Q: The target is endoribonuclease YbeY: MTMQLDLQVVVSDPELPAAKDIEQWTRAALSIAEHPGGELTLRVVSEEEMSSFNLRFCGHHGSTNVLSFPVDDPPGITTGILGDILVCPAVLRREVAGSETPLAAHWAHMVVHGVLHLCGYDHQSECDAGVMEGLESDVLQGFGFTNPYRVS

The starting nanobody, numbered sequentially, is: EVQLVESGGGVVQPGRSLRLSCAASGFEIFRYYMHWVRQAPGKGLEWIGNIDKFGDENYNPSLKSLVTISRDDSTNTLYLQMNSLRAEDTAIYYCARGMGQNARRILKYLDYWGKGTLVTVSS

Modelled complex:
């Protein structure tokens, strides 16, 4: 598996994971998806930039935790480009505020989630959601994190 | 149908400036990585630069001081501003649509190209 991660950090945030951790989570997600790898961008953005992208690309107002933009290869062609992921650390911090979930675990989950989405997984049906969530949990357990989908 | 149509080429004197346009239809340019590429007579393709979907501009280091790429999302148009033109800037100039940053290194991953516009720098 070959991976070229273009990590773009365009915000100042005191609690960002180390670049090597983001790379490890990305690689593990590609590996469990059995994806041959390729090029992807992970951009760490402000709430303002995330809100702008959420509106322009998805038609939704406000910020969100992660956005994924898979590449649609032309028929019969494999470009080796997976697409782009945007992560908003301010939203991630708010989502774990007052919870027992460590911020690092939530970061790892969002990175893995975004990468699996680039690999073609989604959560639109209960069956598809179950497959994707199983893969996410397995990767996270390999890093010592708990299953984010456990009920209590 | 995806189309890219370049315009603004022609004969221009050395030292002058020229602005090329690329009108896009069939897609929204802000969703993609938009590139300019040129080919001088008898030479291979030379990547000029791009404007990515984040609005950031990236340039071939050898051309960075001479060119500016911009886009107008309301008219779905990509621009290339070229300054202090020299005879060596004579080329066919293409706009092209890409899917990622690495088109700088691997031009074959540009999926749609315009037909090009000729710029001749001549006294």
């Amino acid at each position: 598996m070959t991976m070229q991660l273009d990590l773009q950090v365009v915000v100042s945030d005191p609690e960002l994971p180390a670049a090597k951790d983001i790379e490890q989570w990305t690689r593990a997600a590609l590996s469990i998806a059995e994806h041959p790898g390729g090029e992807l961008t992970l951009r760490v953005v402000s709430e303002e930039e995330m809100s702008s992208f959420n509106l322009r690309f998805c038609g939704h107002h406000g910020s969100t935790n992660v956005l994924s933009f898979p590449v649609d290869d032309p028929p019969g062609i494999t470009t080796g480009i997976l697409g782009d992921i945007l992560v908003c650390p301010a939203v991630l911090r708010r989502e774990v505020a007052g919870s027992e979930t460590p911020l690092a675990a939530h970061w790892a989950h969002m990175v893995v989630h975004g990468v699996l989405h680039l690999c073609g997984y989604d959560h639109q049906s209960e069956c598809d959601a179950g497959v994707m969530e199983g893969l996410e949990s397995d990767v996270l357990q390999g890093f010592g994190f708990t299953n984010p989908y456990r009920v209590s | 149908e995806v189309q890219l149509v370049e315009s603004g080429g022609g004969v221009v004197q050395p030292g002058r400036s020229l602005r090329l346009s690329c009108a896009a239809s069939g897609f929204e340019i802000f969703r993609y990585y938009m590139h300019w590429v040129r080919q001088a007579p008898g030479k291979g393709l030379e990547w000029i630069g791009n404007i990515d979907k984040f609005g950031d501009e990236n340039y071939n280091p050898s051309l960075k001081s001479l060119v500016t790429i911009s886009r107008d999302d309301s008219t779905n148009t990509l621009y290339l501003q070229m300054n202090s033109l020299r005879a060596e800037d004579t080329a066919i100039y293409y706009c092209a649509r890409g899917m990622g940053q690495n088109a700088r290194r691997i031009l074959k991953y540009l999926d749609y190209w315009g037909k090009g516009t000729l710029v001749t720098v001549s006294s």

A: Every structure and binding outcome here is computed; none is measured.

Q: The binder's R31, in CDR1, hydrogen-bonds to the backbone of target R56 and rests against F57. What happens to binding with R31M?

A: Predicted binding gets weaker, and no reliable pose emerges. Methionine cannot supply that side-chain hydrogen bond, which may matter. The starting design remains the reference.

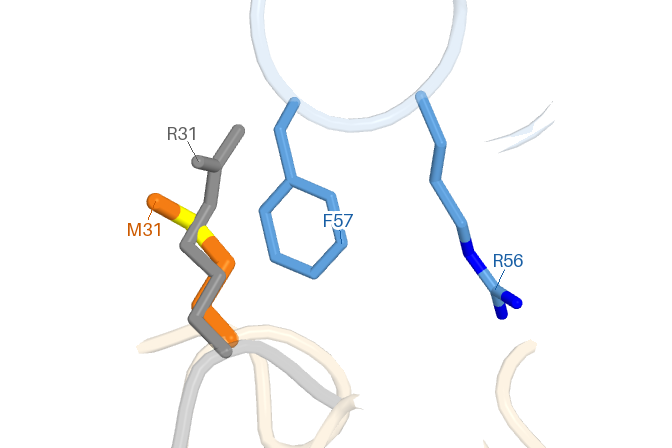
R31M beside target R56 and F57, with the old side chain gray, the new one orange and target residues blue. Each close-up shows one of several predicted models, with close polar atoms joined by dashes; some don't hold up in repeat predictions, and the text doesn't count them.

Q: In CDR3, Y109 lies against target T79. Is binding preserved in the Y109F variant?

A: No, it is predicted to be reduced, with the binder's placement uncertain. The T79 contact doesn't explain why losing the hydroxyl costs anything.

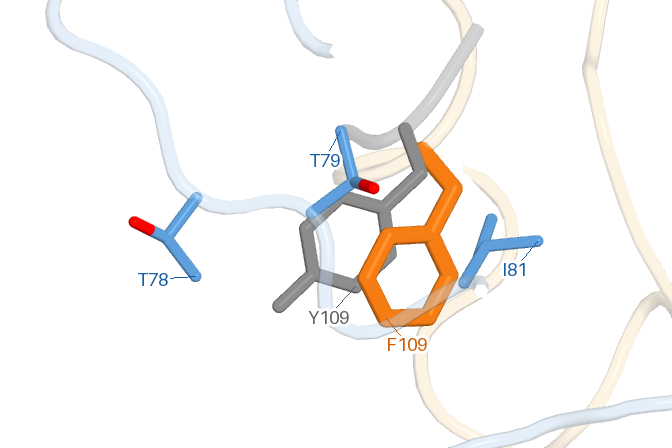
Y109F with target T78, T79 and I81.

Q: K53, in CDR2, touches target F57 and forms a salt bridge with D84. Does K53Y reduce the binder's hold?

A: Yes, the modelled hold is reduced, and the pose is unresolved. Neutral tyrosine probably cannot replace the charge pairing with D84.

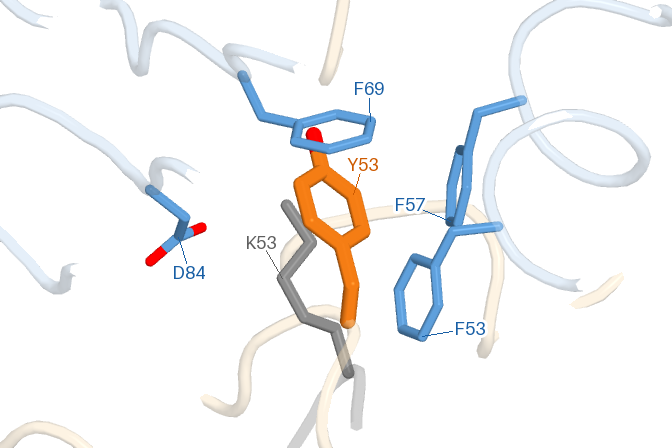
K53Y near target F53, F57, F69 and D84.

Q: CDR3's G100 just grazes target E39 and I81. What happens if we go with G100Y?

A: Computed binding weakens, with no dependable pose. The loop may need glycine's small size or backbone freedom here.

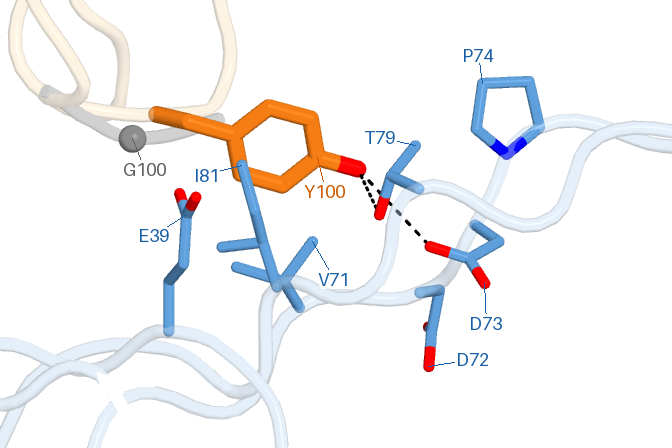
G100Y with target residues including E39, V71 and I81.

Q: Its neighbour M99 sits against target V71. Is binding preserved with M99L?

A: Yes, essentially preserved in the prediction, so the reference stays. Leucine meets target V71 and P74, suggesting that either hydrophobic side chain suits this patch.

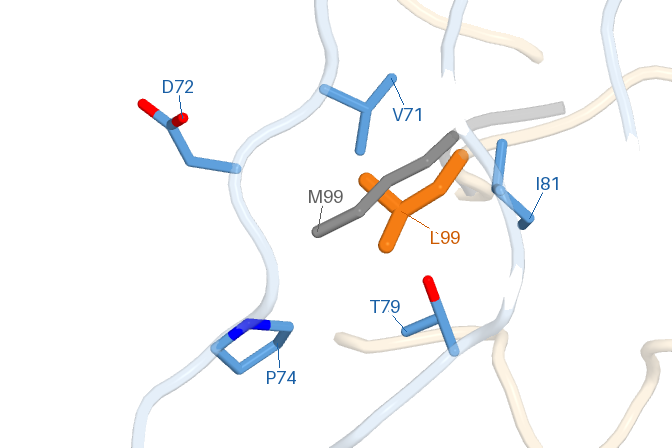
M99L near target V71, P74, T79 and I81.

Q: F54, in CDR2, nestles among target T41, R43, F53, D84 and L86. Does F54W loosen the hold?

A: No, the predicted hold becomes firmer, and this variant becomes the reference. Tryptophan gives up T41, keeps the rest and adds target F57 and F69, so its larger ring probably fills this aromatic patch better. Elsewhere, binder R31 gains a hydrogen bond to the target's F57 backbone, and binder M99 reaches target T79.

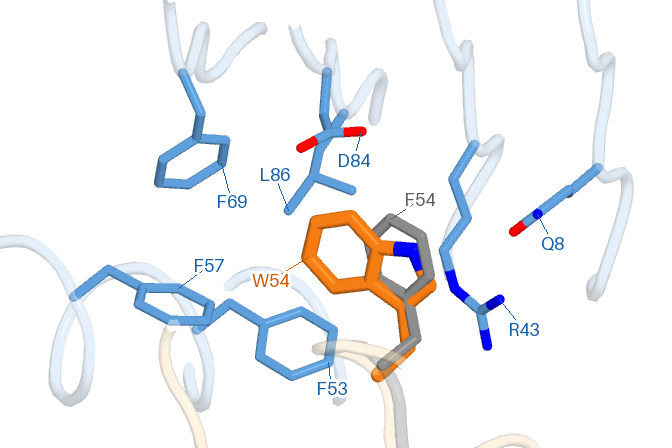
F54W among target R43, F53, F57, F69, D84 and L86.

Q: In CDR1, R31 engages target F57 and Y33 hydrogen-bonds to target D84, while CDR3's N102 brushes target Q4 and E39. What happens with R31G/Y33D/N102H?

A: Predicted binding gets much weaker, with no trustworthy pose. Lost hydrogen bonds and an acid facing D84 are plausible causes, but the changes aren't separated.

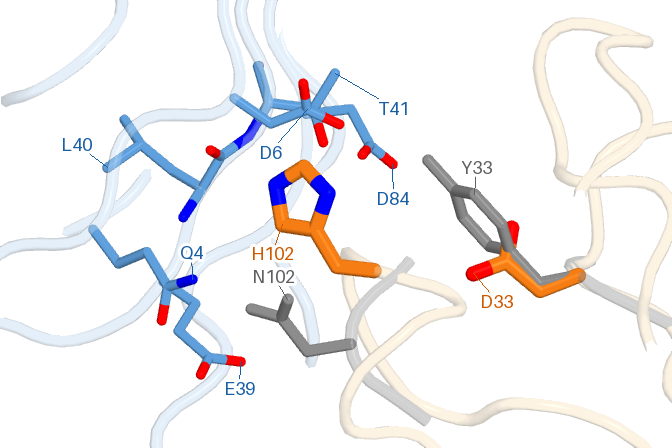
N102H and Y33D, laid onto the reference's pose, near target Q4, E39, T41 and D84.

Q: Is binding preserved with N102F alone, at that light contact with target Q4 and E39?

A: No, it falls sharply in the prediction, and the binder cannot be placed reliably. A bulky nonpolar ring may fit poorly at this polar edge.

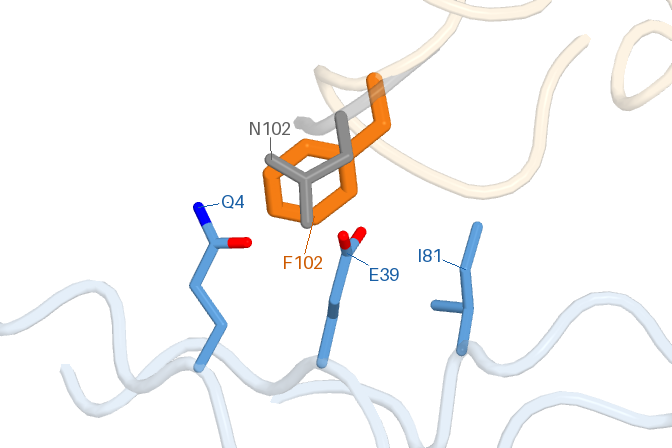
N102F with target Q4, E39 and I81.

Q: CDR2's D56 forms a salt bridge with target R43. In CDR3, M99 contacts target V71, P74, T79 and I81, and Q101 skims target D6, Q8 and T41. Does D56N/M99L/Q101S reduce the hold?

A: Yes, the computed hold is greatly reduced, leaving no clear pose. Since M99L alone is tolerated, suspicion falls on the lost salt bridge, Q101S or both.

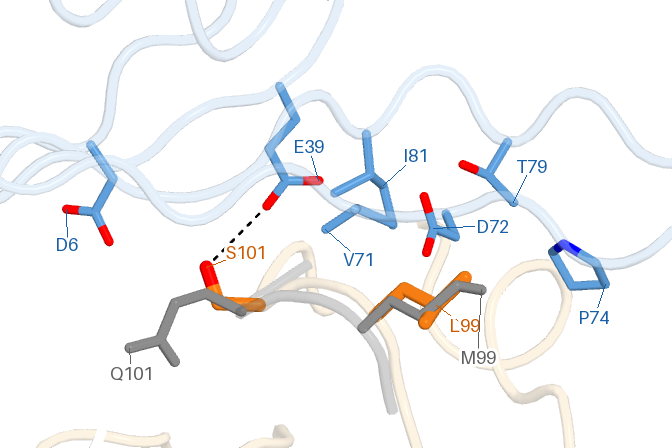
M99L and Q101S near target D6, E39, V71 and P74.

Q: Also in CDR3, R105 hydrogen-bonds to target Q4, and I106 has no lasting target contact. What happens if they change along with M99, in M99L/R105D/I106N?

A: Predicted binding improves, and all three changes join F54W in the reference. L99 touches target V71, while neither D105 nor N106 consistently meets the target. These contacts don't explain the gain, and no single change can take the credit.

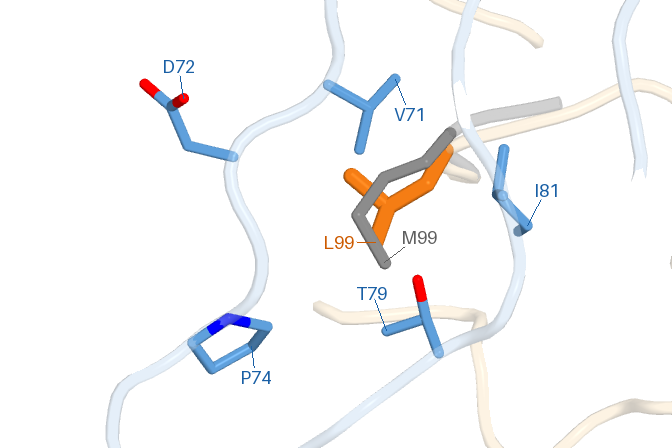
M99L beside target V71, D72, P74, T79 and I81.

Q: CDR1's Y33 both leans on target D84 and hydrogen-bonds to it. Is binding preserved in the Y33G variant?

A: No, it is expected to drop steeply, and the pose is uncertain. Glycine offers neither ring nor hydroxyl, presumably forfeiting both interactions.

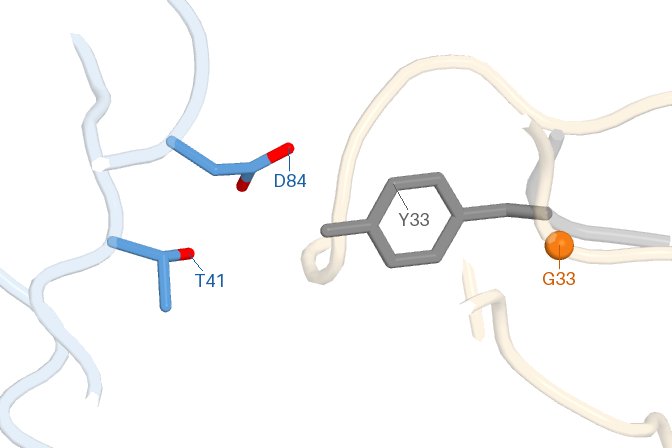
Y33G with target T41 and D84.

Q: W54, in CDR2, contacts target R43, F53, F57, F69, D84 and L86. Does going back with W54F reduce the hold?

A: Yes, the modelled hold is reduced. Phenylalanine regains target T41 but loses F57 and F69, while binder K53 now also presses against D84. This supports the idea that tryptophan's extra aromatic reach matters.

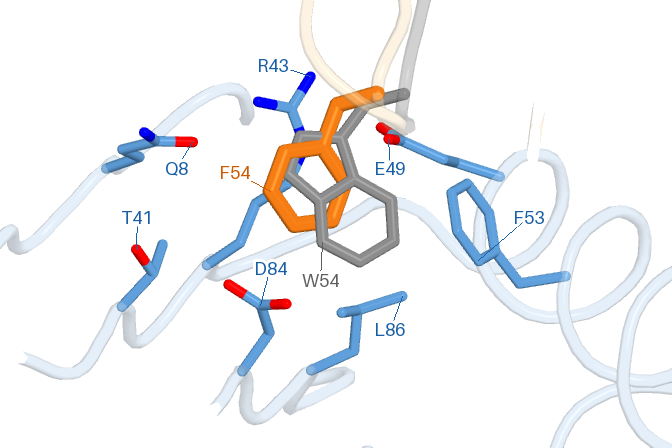
W54F among target T41, R43, F53, D84 and L86.

Q: Next to it, K53 still touches target F57 and pairs with D84. What happens with K53T?

A: Computed binding gets much weaker, without a settled pose. Threonine and tyrosine differ in size but both lack the charge, which points to the salt bridge.

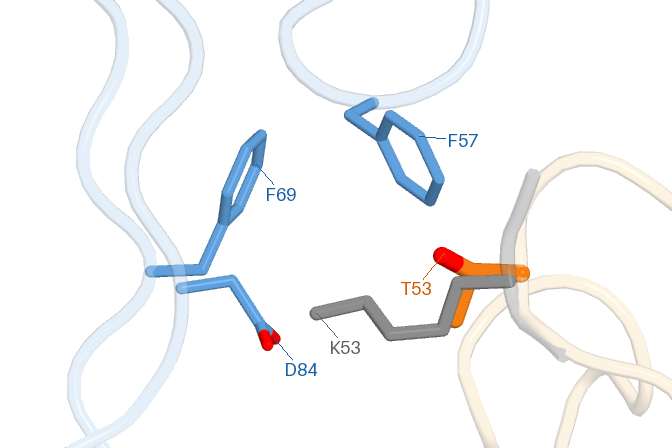
K53T, laid onto the reference's pose, with target F57, F69 and D84.

Q: CDR3's N102 still only brushes target Q4 and E39. Is binding preserved with N102L?

A: No, predicted binding is reduced, although leucine rests against target E39 and binder L99 gains target I81. As with phenylalanine, a nonpolar group may be a poor neighbour for the charged E39.

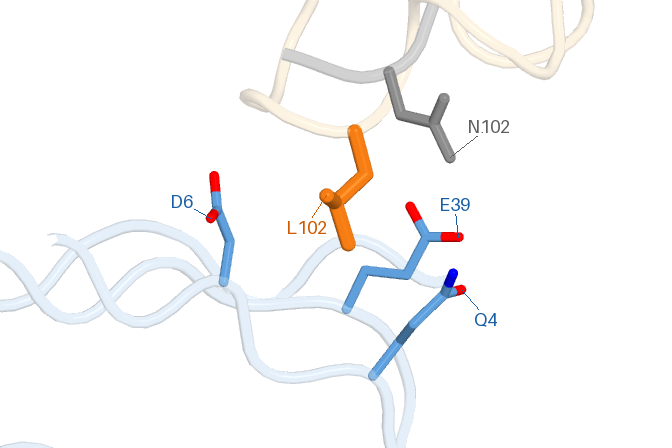
N102L near target Q4, D6 and E39.

Q: In the same loop, L99 contacts target V71. Does L99R weaken the hold?

A: Yes, severely in the prediction, and no convincing pose remains. A long, charged side chain probably suits this hydrophobic patch less than leucine or methionine does.

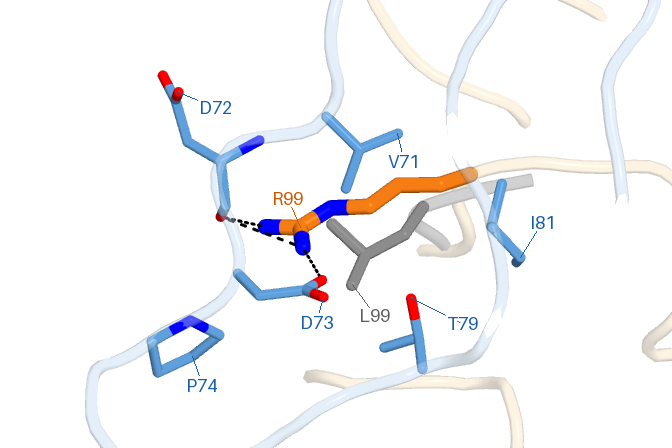
L99R with target V71, D72, D73, P74 and I81.

Q: CDR3's Y109 lies against target T79 and I81. What happens if we go with Y109G?

A: Predicted binding improves greatly, making this the reference. Glycine only grazes those residues, but binder N106 gains a hydrogen bond to the target's T79 backbone. Removing the ring, which Y109F keeps, may let the loop settle differently.

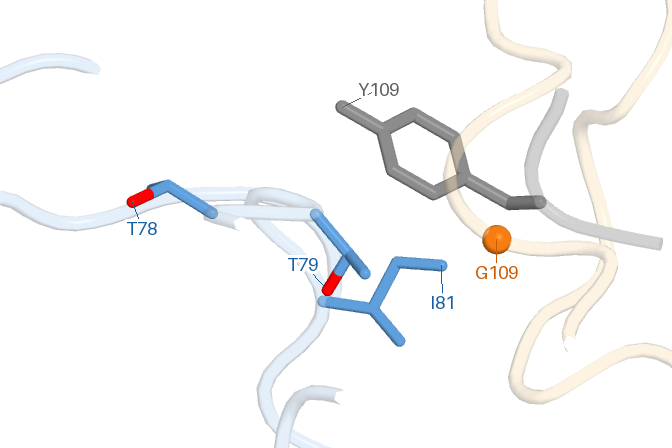
Y109G beside target T78, T79 and I81.

Q: In CDR1, F30 rests on target R56 and F57, and R31 hydrogen-bonds to the F57 backbone. CDR3's G100 skims target E39 and I81. Is binding preserved in F30Y/R31K/G100L?

A: No, modelled binding is far weaker, with no reliable pose. Crowding at position 100 would agree with G100Y, but either CDR1 change could contribute.

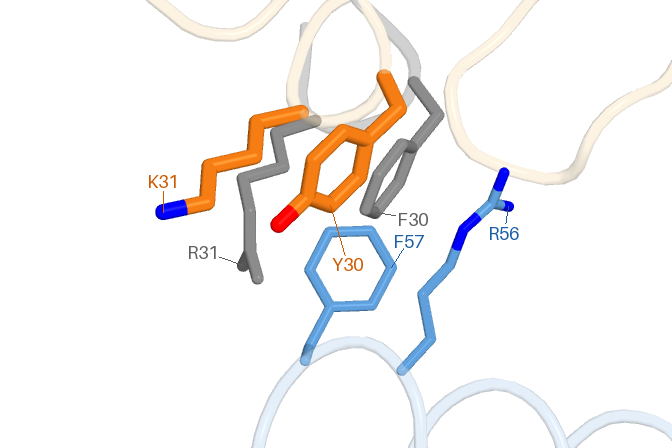
F30Y and R31K with target R56 and F57.

Q: Which design comes out best overall?

A: The one carrying F54W/M99L/R105D/I106N/Y109G. It is predicted to bind far better than the start, with a confidently modelled interface: EVQLVESGGGVVQPGRSLRLSCAASGFEIFRYYMHWVRQAPGKGLEWIGNIDKWGDENYNPSLKSLVTISRDDSTNTLYLQMNSLRAEDTAIYYCARGLGQNARDNLKGLDYWGKGTLVTVSS

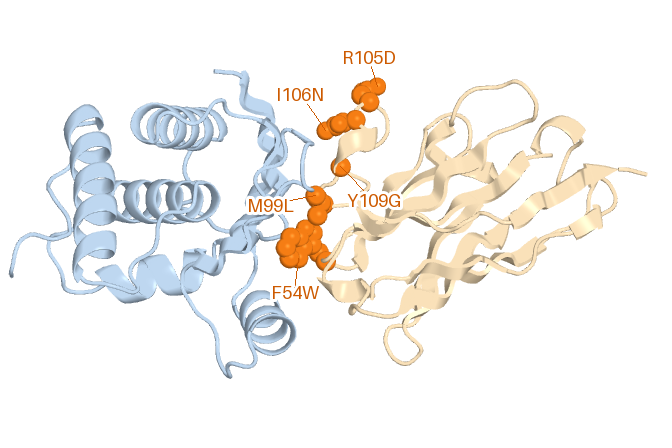
The whole final complex, with the target pale blue, the binder pale orange and side chains that differ from the start as orange spheres.

Q: What does this target want from a binder?

A: The predictions favor tryptophan at binder position 54, against target F53, F57 and F69, with binder K53 and Y33 offering target D84 a positive charge and a hydrogen bond. They also favor R31 beside target F57. The best design keeps F30 against that same residue and D56 paired with target R43, though neither is changed alone.

In CDR3, they favor leucine or methionine at 99 against target V71, glycine at 100, and asparagine at 102 beside target E39. Glycine is preferred at 109, at least alongside D105 and N106. They argue against removing the charge at 53 or the side chain at 33, and against arginine at 99, bulk at 100 or nonpolar residues at 102.